The target was the UBC core domain-containing protein of the ciliate Stentor coeruleus, and the sequence used may represent just one domain of it. UBC domains share the fold of ubiquitin-conjugating enzymes.

Target sequence: MQGRLNKELADLSSNPPDNCTVSIVDNDITRWRVDINGPAGTPYEGGHFVLSLTLPAQYPFKPPEAQFVTKIYHPNVLKDSGEICKDMYQTGWGPVKNIRWIIELILSFLINPAPEHSVEADISRQMIENHDAYVATARQWVNQYAR

The site centred on a target helix running through Trp101, Glu104, Leu105, Leu107, Ser108, Phe109 and Ile111. Around it lay helical Met88 and loops carrying Asp18, Asn19, Asn112 and Ala114. The binder was a helical miniprotein of 70 residues.

Starting binder: QLPPAIRRAFRRFLRRIARQGRLTFSQMQRYARRARSSRFRRLLWRFFFLYLRTGDLRRSARIAARRYLQ

Modelled complex:
């Protein structure tokens, strides 16, 4: 596990996905922090979001737990806990997938939310039925929690 | 309902991408930045989400064609 995680950290530090930086919490290779700048052209633009990744002892054979520390108004993220819809990244998990894949998947749904994987039914309904209200609320949360 | 120009552009994109072995996230972002409309950009990201989950460009192209071009 540590050899694979050290290699993943080195790769992500030298070549991070756009909008992100990756670091280790408390010198513990099983606790990762991802700093995400909200993608341009989204309601999250101008926001700074912290994502927490916790690696199980059985990594990479069991998936990490991913959670937003920064509050975010998004249909695929539980607004009270910051937990991300587990089906999006944990179902079908295998050792070929890695931390880069999780970060890229999360970036992809920040850019284009996936209402079919909603964990917030009211947010998802608002996004579909009153998109402007969803955008306004998401931007309000950026100003309040992600600045 | 997709406008005809967007349907044609997306069909061409799917045929091209299905011939590639794989796609990096940087390439996904480049395709999205070059999209001439927000609707085409959203379609691209729906396809990229499928690809990220499946790991298979050809399969994802077939799914996307069925969902968005039928």
């Amino acid at each position: 596990m540590q050899g694979r995680l050290n290699k993943e950290l080195a790769d992500l530090s030298s070549n991070p996905p756009d909008n992100c930086t990756v670091s280790i919490v408390d010198n513990d290779i099983t606790r990762w922090r991802v700093d995400i700048n909200g993608p341009a052209g989204t309601p999250y633009e101008g926001g700074h979001f912290v994502l927490s990744l916790t690696l199980p002892a059985q990594y990479p054979f069991k998936p990490p737990e991913a959670q937003f520390v920064t509050k975010i108004y998004h249909p695929n993220v539980l607004k009270d806990s910051g937990e991300i819809c587990k089906d999006m990244y944990q179902t079908g998990w295998g050792p070929v997938k890695n931390i880069r894949w999780i970060i890229e998947l999360i970036l992809s749904f920040l850019i284009n939310p996936a209402p079919e994987h909603s964990v917030e039914a009211d947010i998802s309904r608002q996004m579909i039925e009153n998109h402007d209200a969803y955008v306004a609320t998401a931007r309000q949360w950026v100003n309040q929690y992600a600045r | 309902q997709l406008p005809p120009a967007i349907r044609r552009a997306f069909r061409r994109f799917l045929r091209r991408i299905a011939r590639q072995g794989r796609l990096t996230f940087s390439q996904m972002q480049r395709y999205a930045r070059r999209a001439r409309s927000s609707r085409f950009r959203r379609l691209l990201w729906r396809f990229f989400f499928l690809y990220l989950r499946t790991g298979d460009l050809r399969r994802s192209a077939r799914i996307a064609a069925r969902r968005y071009l039928q």

All structures and binding effects described here were computed, not measured. In the starting model, binder helix 2 placed Phe25 against target Glu104 and Leu107. Binder helix 3 laid Trp45 on target Ser108, Ile111 and Asn112, and also contributed Phe49, Leu52 and Arg53. Each mutant was made from, and compared with, the best design up to that point, called the reference. Edits always refer to binder residues.

The first mutant was Arg33Ser + Arg42Asn + Phe49Leu. Arg33 had no persistent target contact, Arg42 grazed target Asn112, and Phe49 rested against target Met88, Leu105, Ala114 and His117. Together the edits were predicted to impair binding severely, and the mutant could not be placed reliably on the target. Leucine may have covered too little of the surface under the ring, but no edit could be singled out.

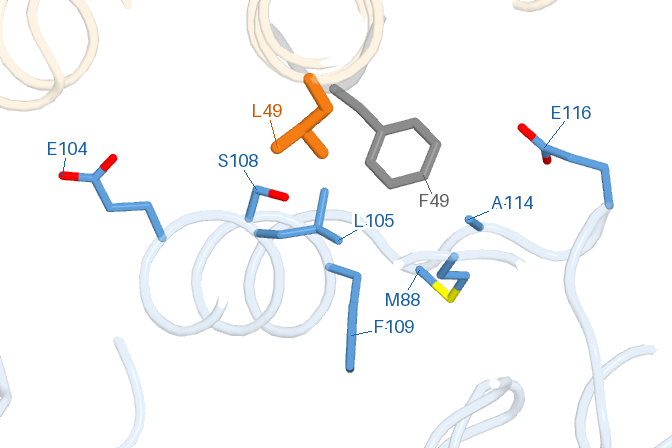
Phe49Leu is overlaid on the reference pose near target Met88, Leu105 and Phe109, with the old side chain gray, the new one orange and target residues blue. Dashes in these pictures mark polar contacts in a single prediction; the text follows the consensus of the predictions, so the two can differ.

Phe49Arg changed only that ring, the one lying on target Met88, Leu105, Ala114 and His117. It was predicted to impair binding greatly. The arginine lay along target Leu105, Ser108 and Phe109 and hydrogen-bonded to Ser108 and Asn112. Binder Phe25 and Ser26 gained contacts, but Arg53 lost its bond to the backbone of target Asp87. In this setting, the new contacts apparently did not repay the loss of that bond and of the ring's packing.

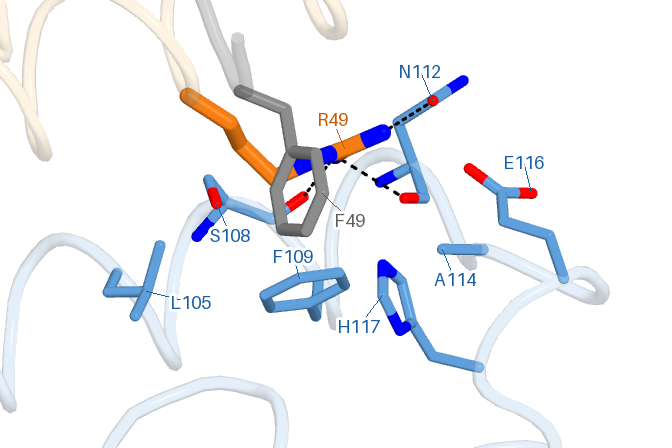
Phe49Arg is shown with target Leu105, Ser108, Phe109 and Asn112.

Phe49Leu + Arg53Gln altered the same ring along with the arginine bonded to the backbone of target Asp87. A large impairment of binding was predicted, with no dependable model of the complex. Both side chains became smaller, so this part of helix 3 may have lost its reach to the target.

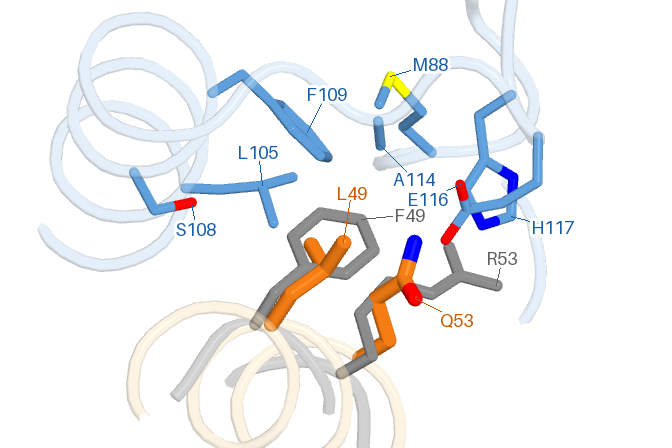
Phe49Leu + Arg53Gln is shown near target Met88, Leu105, Phe109 and His117.

Arg42Asn was then tried alone, replacing a side chain that only brushed target Asn112. Predicted binding was essentially unchanged, and the edit was not kept. The asparagine formed a hydrogen bond to Asn112, as two amides readily can, but such a bond may gain little where water competes for both partners. The result suggested that the first mutant's loss came from its other edits.

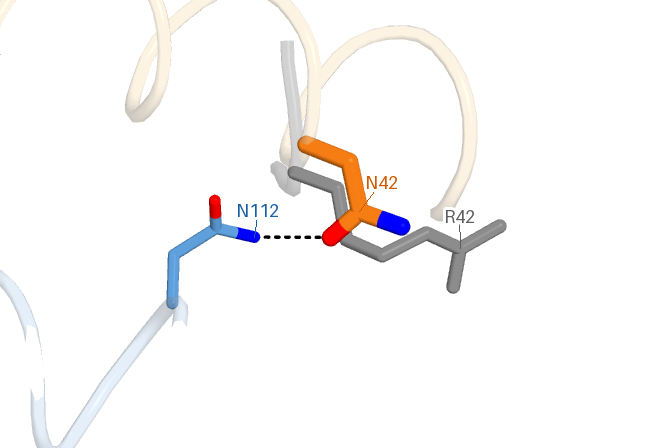
Arg42Asn is shown beside target Asn112.

Gln29Val replaced a helix 2 residue in light contact with target Asp18 and Asn19. This edit was predicted to impair binding sharply, and no trustworthy pose emerged. Such faint contacts hardly explained the size of the effect. Valine is short, cannot hydrogen-bond through its side chain and suits helices less well than glutamine, any of which may have mattered.

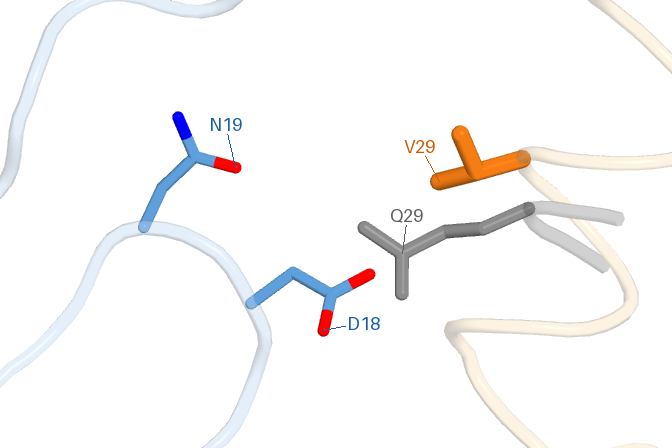
Gln29Val is shown near target Asp18 and Asn19.

Next came Leu2Phe + Phe49Arg + Arg53Ile. Leu2 sat in a loop with no lasting target contact, Phe49 lay on the patch around target Met88 and Leu105, and Arg53 bonded to target Asp87. The combination was predicted to improve binding and became the reference. Arg49 hydrogen-bonded to the backbone of target Ser108 and Asn112 and leaned on Phe109. Ile53 made a backbone hydrogen bond with target Lys97, while Phe2 stayed off the interface.

Since Phe49Arg alone had fared poorly, its effect evidently depended on the accompanying edits. Positions 49 and 53 are one helical turn apart, so removing the second arginine may have relieved charge repulsion, though a role for Phe2 could not be excluded.

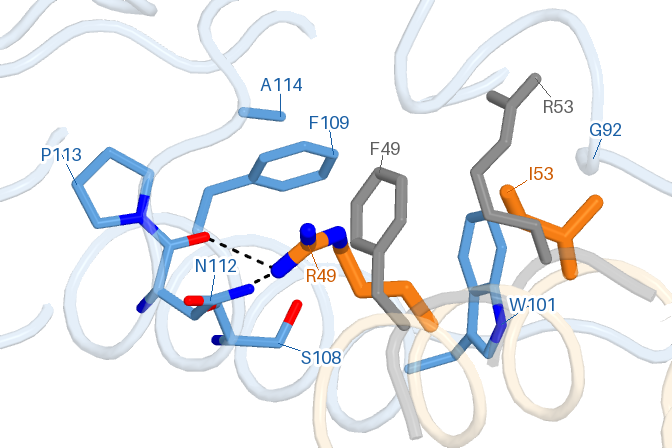
Phe49Arg + Arg53Ile is shown with target Trp101, Ser108, Phe109 and Asn112.

Phe25Leu + Arg49Leu + Leu52Ala touched both interface helices. Phe25 had packed against target Glu104 and Leu107, and Arg49 had bonded to Ser108 and Asn112. Leu52 had rested on target Glu104 and Leu105, with a backbone hydrogen bond to Trp101. The edits were predicted to impair binding heavily, leaving the pose uncertain. Reduced nonpolar bulk and the loss of arginine's hydrogen bonds were both plausible causes.

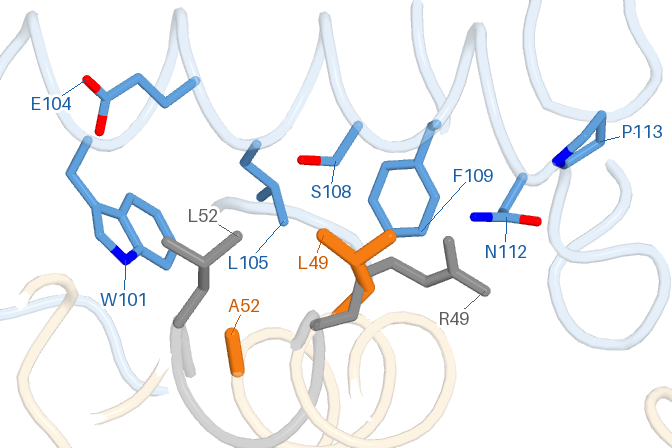
Arg49Leu + Leu52Ala is shown near target Trp101, Leu105, Ser108 and Asn112.

Phe25Arg + Arg49Ile + Leu52Ile revisited those residues, which spanned the target helix from Trp101 to Asn112. Binding was predicted to be much impaired, and the complex could not be modelled with confidence. A charge had replaced a packing ring, and isoleucine could not donate the side-chain hydrogen bonds of Arg49. Even Leu52Ile changed shape, moving the branch closer to the backbone. Their separate costs remained unknown.

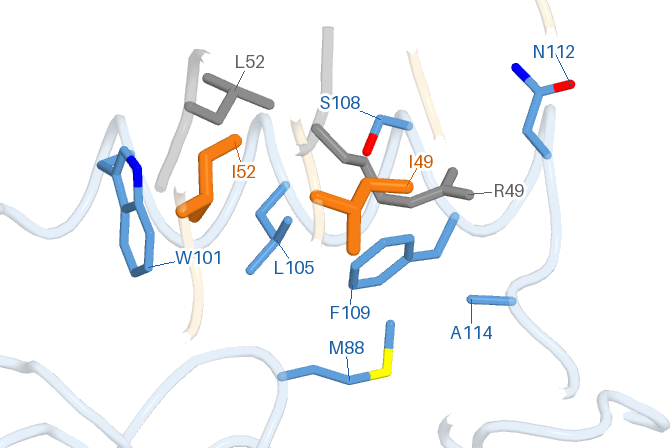
Arg49Ile + Leu52Ile is shown near target Trp101, Leu105, Phe109 and Asn112.

Gln29Tyr + Leu52Phe introduced rings where Gln29 lay against target Asp18 and Leu52 met target Trp101, Glu104 and Leu105. The prediction was a severe impairment of binding, without a reliable pose. Either ring may have been too bulky or rigid for its place.

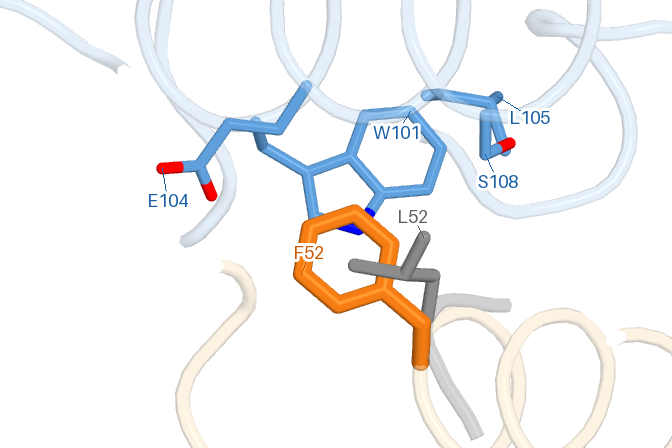
Leu52Phe is shown near target Trp101, Glu104, Leu105 and Ser108.

Ile53Tyr replaced a residue whose only steady link to the target was a backbone hydrogen bond with Lys97. It was predicted to improve binding, and this mutant took over as the reference. The tyrosine kept that bond, packed against target Met88, Gly92, Trp101 and Leu105, and hydrogen-bonded to the backbone of Met88. Binder Arg49 also settled against target Asn112. The ring probably filled a largely nonpolar surface that isoleucine had left uncovered, with its hydroxyl finding a polar partner at the edge. Because this edit came alone, the gain could be assigned to it.

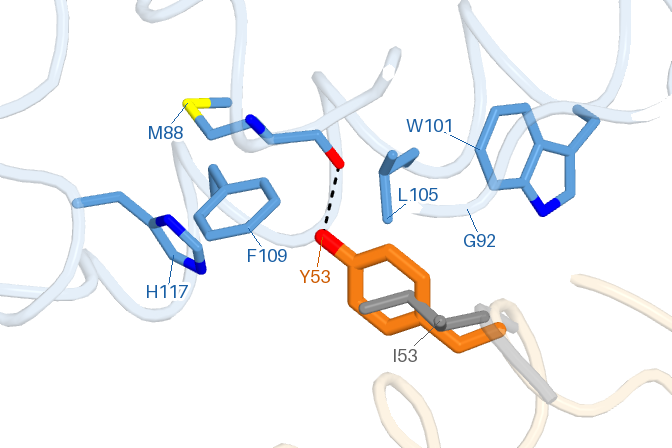
Ile53Tyr is shown with target Met88, Gly92, Trp101 and Leu105.

Ile6Thr + Arg42Asn paired a helix 1 position that had no steady target contact with the arginine that skimmed target Asn112. The pair was predicted to improve binding, and both edits entered the reference. Asn42 hydrogen-bonded to Asn112, while Thr6 remained clear of the target. Binder Phe25 gained packing on target Ser108, and binder Gln29 bonded to target Asp18 and reached Ile111, although Arg49 lost its packing on Asn112. Helix 2 may have become better seated. Arg42Asn had been neutral in the starting design, so the gain could have come from Thr6, the changed background or both.

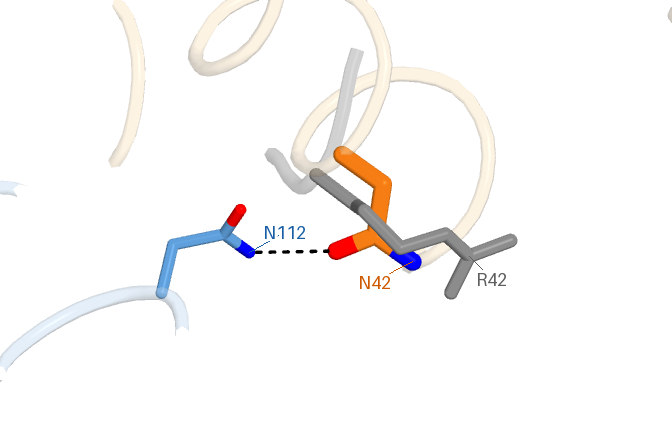
Arg42Asn is shown in this mutant next to target Asn112.

In Phe25Tyr + Ser26Asp + Leu52Ser, the old Phe25 covered target Glu104, Leu107 and Ser108, Ser26 hydrogen-bonded to target Asp18, and Leu52 met target Trp101 and Leu105. These edits were predicted to impair binding drastically, and no convincing pose was found. Aspartate would have put a negative charge beside Asp18, and serine would have given up leucine's packing. The tyrosine's own effect could not be separated from these.

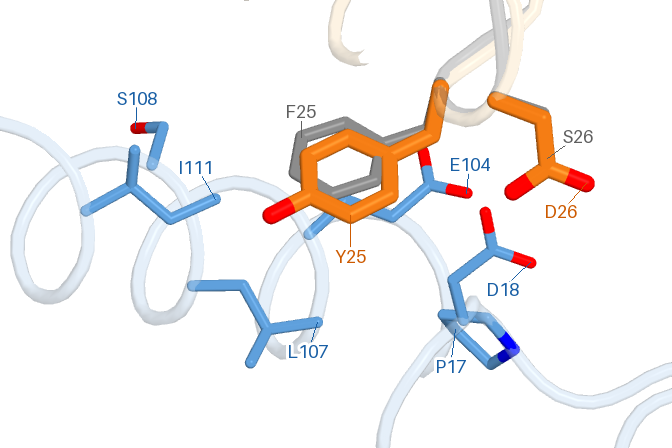
Phe25Tyr + Ser26Asp is overlaid on the reference pose near target Asp18, Glu104 and Leu107.

Phe25His tested the ring on target Glu104, Leu107 and Ser108 by itself. Histidine was predicted to impair binding greatly. It still lay against Glu104 and Leu107, but no longer against Ser108. Binder Gln29 lost its bond to target Asp18 and binder Tyr53 left target Gly92, while Arg49 gained contact with target Leu105. A smaller, more polar ring probably seated helix 2 less securely.

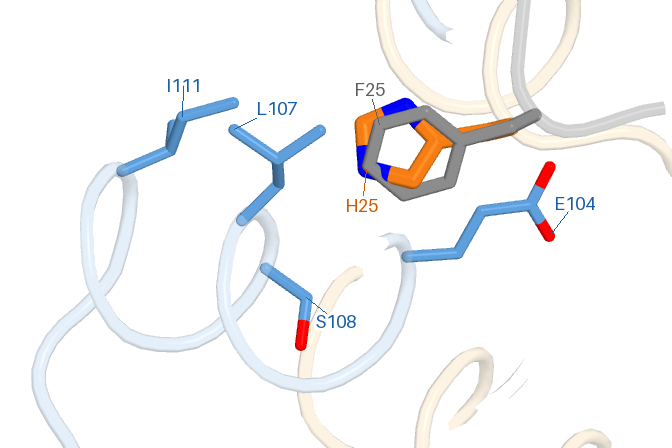
Phe25His is shown with target Glu104, Leu107, Ser108 and Ile111.

Ser26Arg put a positive charge where serine had hydrogen-bonded to target Asp18. No appreciable change in binding was predicted, so the reference stood. Arg26 formed a salt bridge with Asp18, but binder Gln29 lost its hydrogen bond to the same residue. One polar interaction seemed simply to have been traded for another.

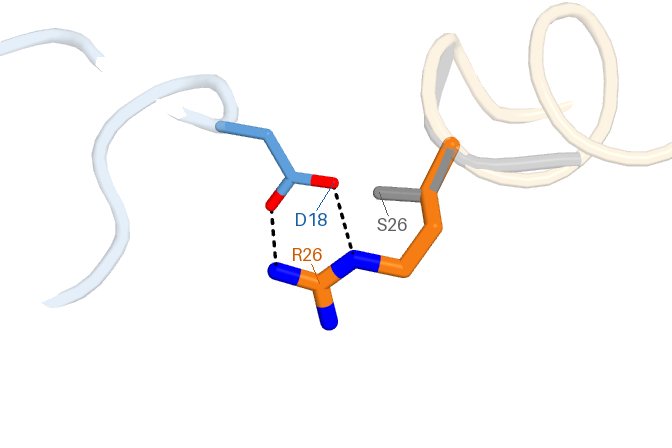
Ser26Arg is shown beside target Asp18.

Ser26Phe + Gln29Arg replaced both residues that hydrogen-bonded to target Asp18, of which Gln29 also packed against target Ile111. The mutant was predicted to impair binding, though less than Phe25His, and was set aside. Arg29 made a salt bridge with Asp18, bonded to target Asn19 and kept the Ile111 contact, and binder Arg49 gained packing on target Leu105. Phe26 made only glancing contact with Asp18. Losing the serine's bond may have outweighed the additions, but neither edit was tested alone.

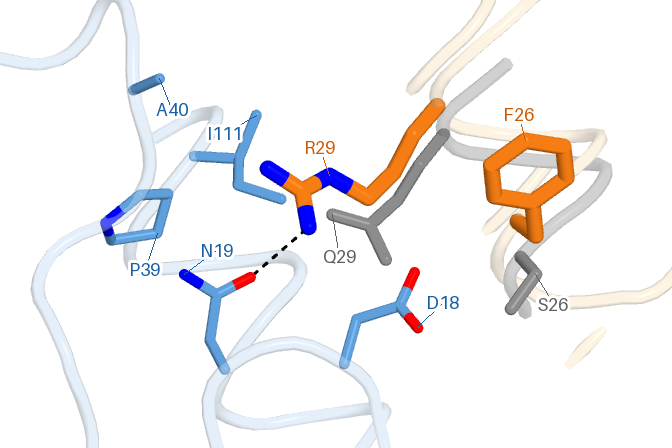
Ser26Phe + Gln29Arg is shown with target Asp18, Asn19 and Ile111.

Arg49Gly removed a side chain that lay on target Ser108 and Phe109 and hydrogen-bonded to Ser108 and Asn112. The deletion was predicted to impair binding severely. Glycine scarcely reached target Leu105 and Ser108. Although binder Leu52 gained contact with target Glu104, binder Gln29 left Ile111, Asn42 lost its bond to Asn112, and Tyr53 lost its bond to Met88. Arg49 thus appeared to support the surrounding interface, and glycine may also have loosened helix 3.

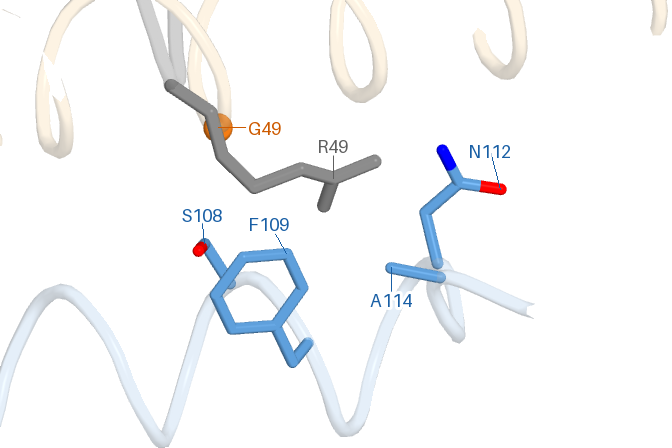
Arg49Gly is shown near target Ser108, Phe109 and Asn112.

Phe25Gln exchanged the ring on target Glu104, Leu107 and Ser108 for a flexible amide. A large impairment of binding was predicted. Gln25 bonded to the backbone of target Asp18 and stayed against Glu104, which binder Leu52 now touched too. However, its packing on Leu107 and Ser108 disappeared, as did the bond from binder Gln29 to Asp18. Together with the histidine result, this suggested that broad nonpolar contact mattered more here than an added hydrogen bond.

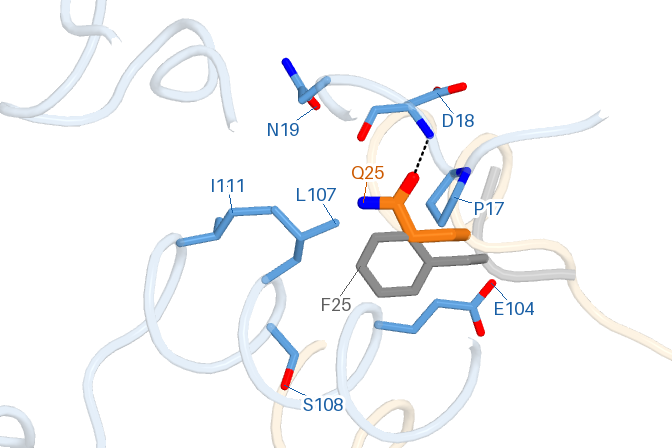
Phe25Gln is shown with target Asp18, Glu104, Leu107 and Ser108.

Ser26Thr added a methyl group to the residue bonded to target Asp18. Predicted binding stayed about the same, and serine was retained. Threonine preserved the hydrogen bond, and its methyl apparently found nothing useful to pack against.

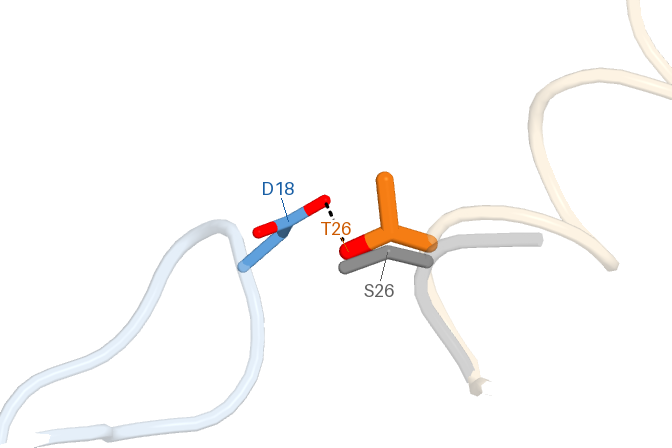
Ser26Thr is shown beside target Asp18.

Asn42Arg + Leu52Arg + Tyr53Arg placed arginines along helix 3. Asn42 had bonded to target Asn112, Leu52 had met target Trp101 and Leu105, and Tyr53 had covered the patch around target Met88 and Trp101. The set was predicted to impair binding profoundly, with no credible pose. Earlier references had carried Arg42, so the likelier cause was charge at positions 52 and 53, facing nonpolar surface and close to both target Lys97 and binder Arg49.

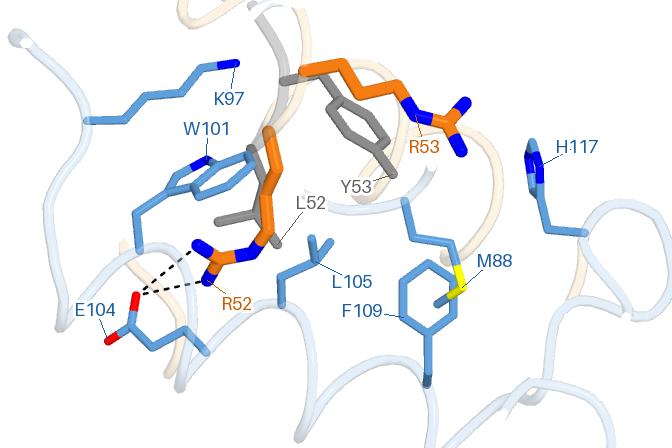
Leu52Arg + Tyr53Arg is shown near target Met88, Lys97, Trp101 and Leu105.

The best design overall was the reference established by Ile6Thr + Arg42Asn. It differed from the start by Leu2Phe + Ile6Thr + Arg42Asn + Phe49Arg + Arg53Tyr. It was predicted to bind far better than the starting binder, and its interface was modelled with confidence.

Final binder: QFPPATRRAFRRFLRRIARQGRLTFSQMQRYARRARSSRFRNLLWRFFRLYLYTGDLRRSARIAARRYLQ

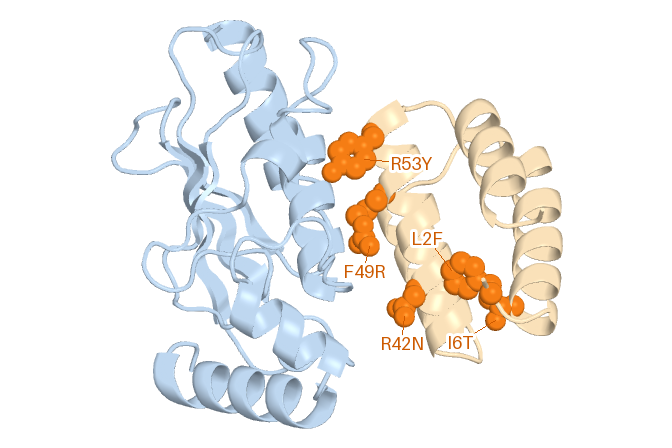
The whole final complex is shown with the target pale blue, the binder pale orange and the side chains that differ from the start as orange spheres.

For this target, the predictions favored nonpolar packing along the central helix, flanked by hydrogen bonds. Binder position 25 did best with phenylalanine over target Glu104, Leu107 and Ser108, and position 53 with tyrosine over target Met88, Gly92, Trp101 and Leu105. Arginine suited position 49, reaching the backbone of target Ser108 and Asn112, but its one trial beside Arg53 fared poorly. Leu52 against target Leu105 seemed worth keeping, although it was only ever changed alongside other residues. Trp45 lay on target Ser108, Ile111 and Asn112 in both the starting and final models and was never tested.

At the edges, the predictions favored a hydrogen-bond donor at binder position 26 facing target Asp18, with serine, threonine and arginine about equal. They also favored glutamine at 29 and accepted asparagine at 42 beside target Asn112. They argued against smaller or polar replacements for Phe25, valine at 29, glycine at 49 and, less directly, an acid facing Asp18 or clustered arginines on the Trp101 patch. Extra hydrogen bonds and salt bridges brought no predicted gain when they displaced existing contacts.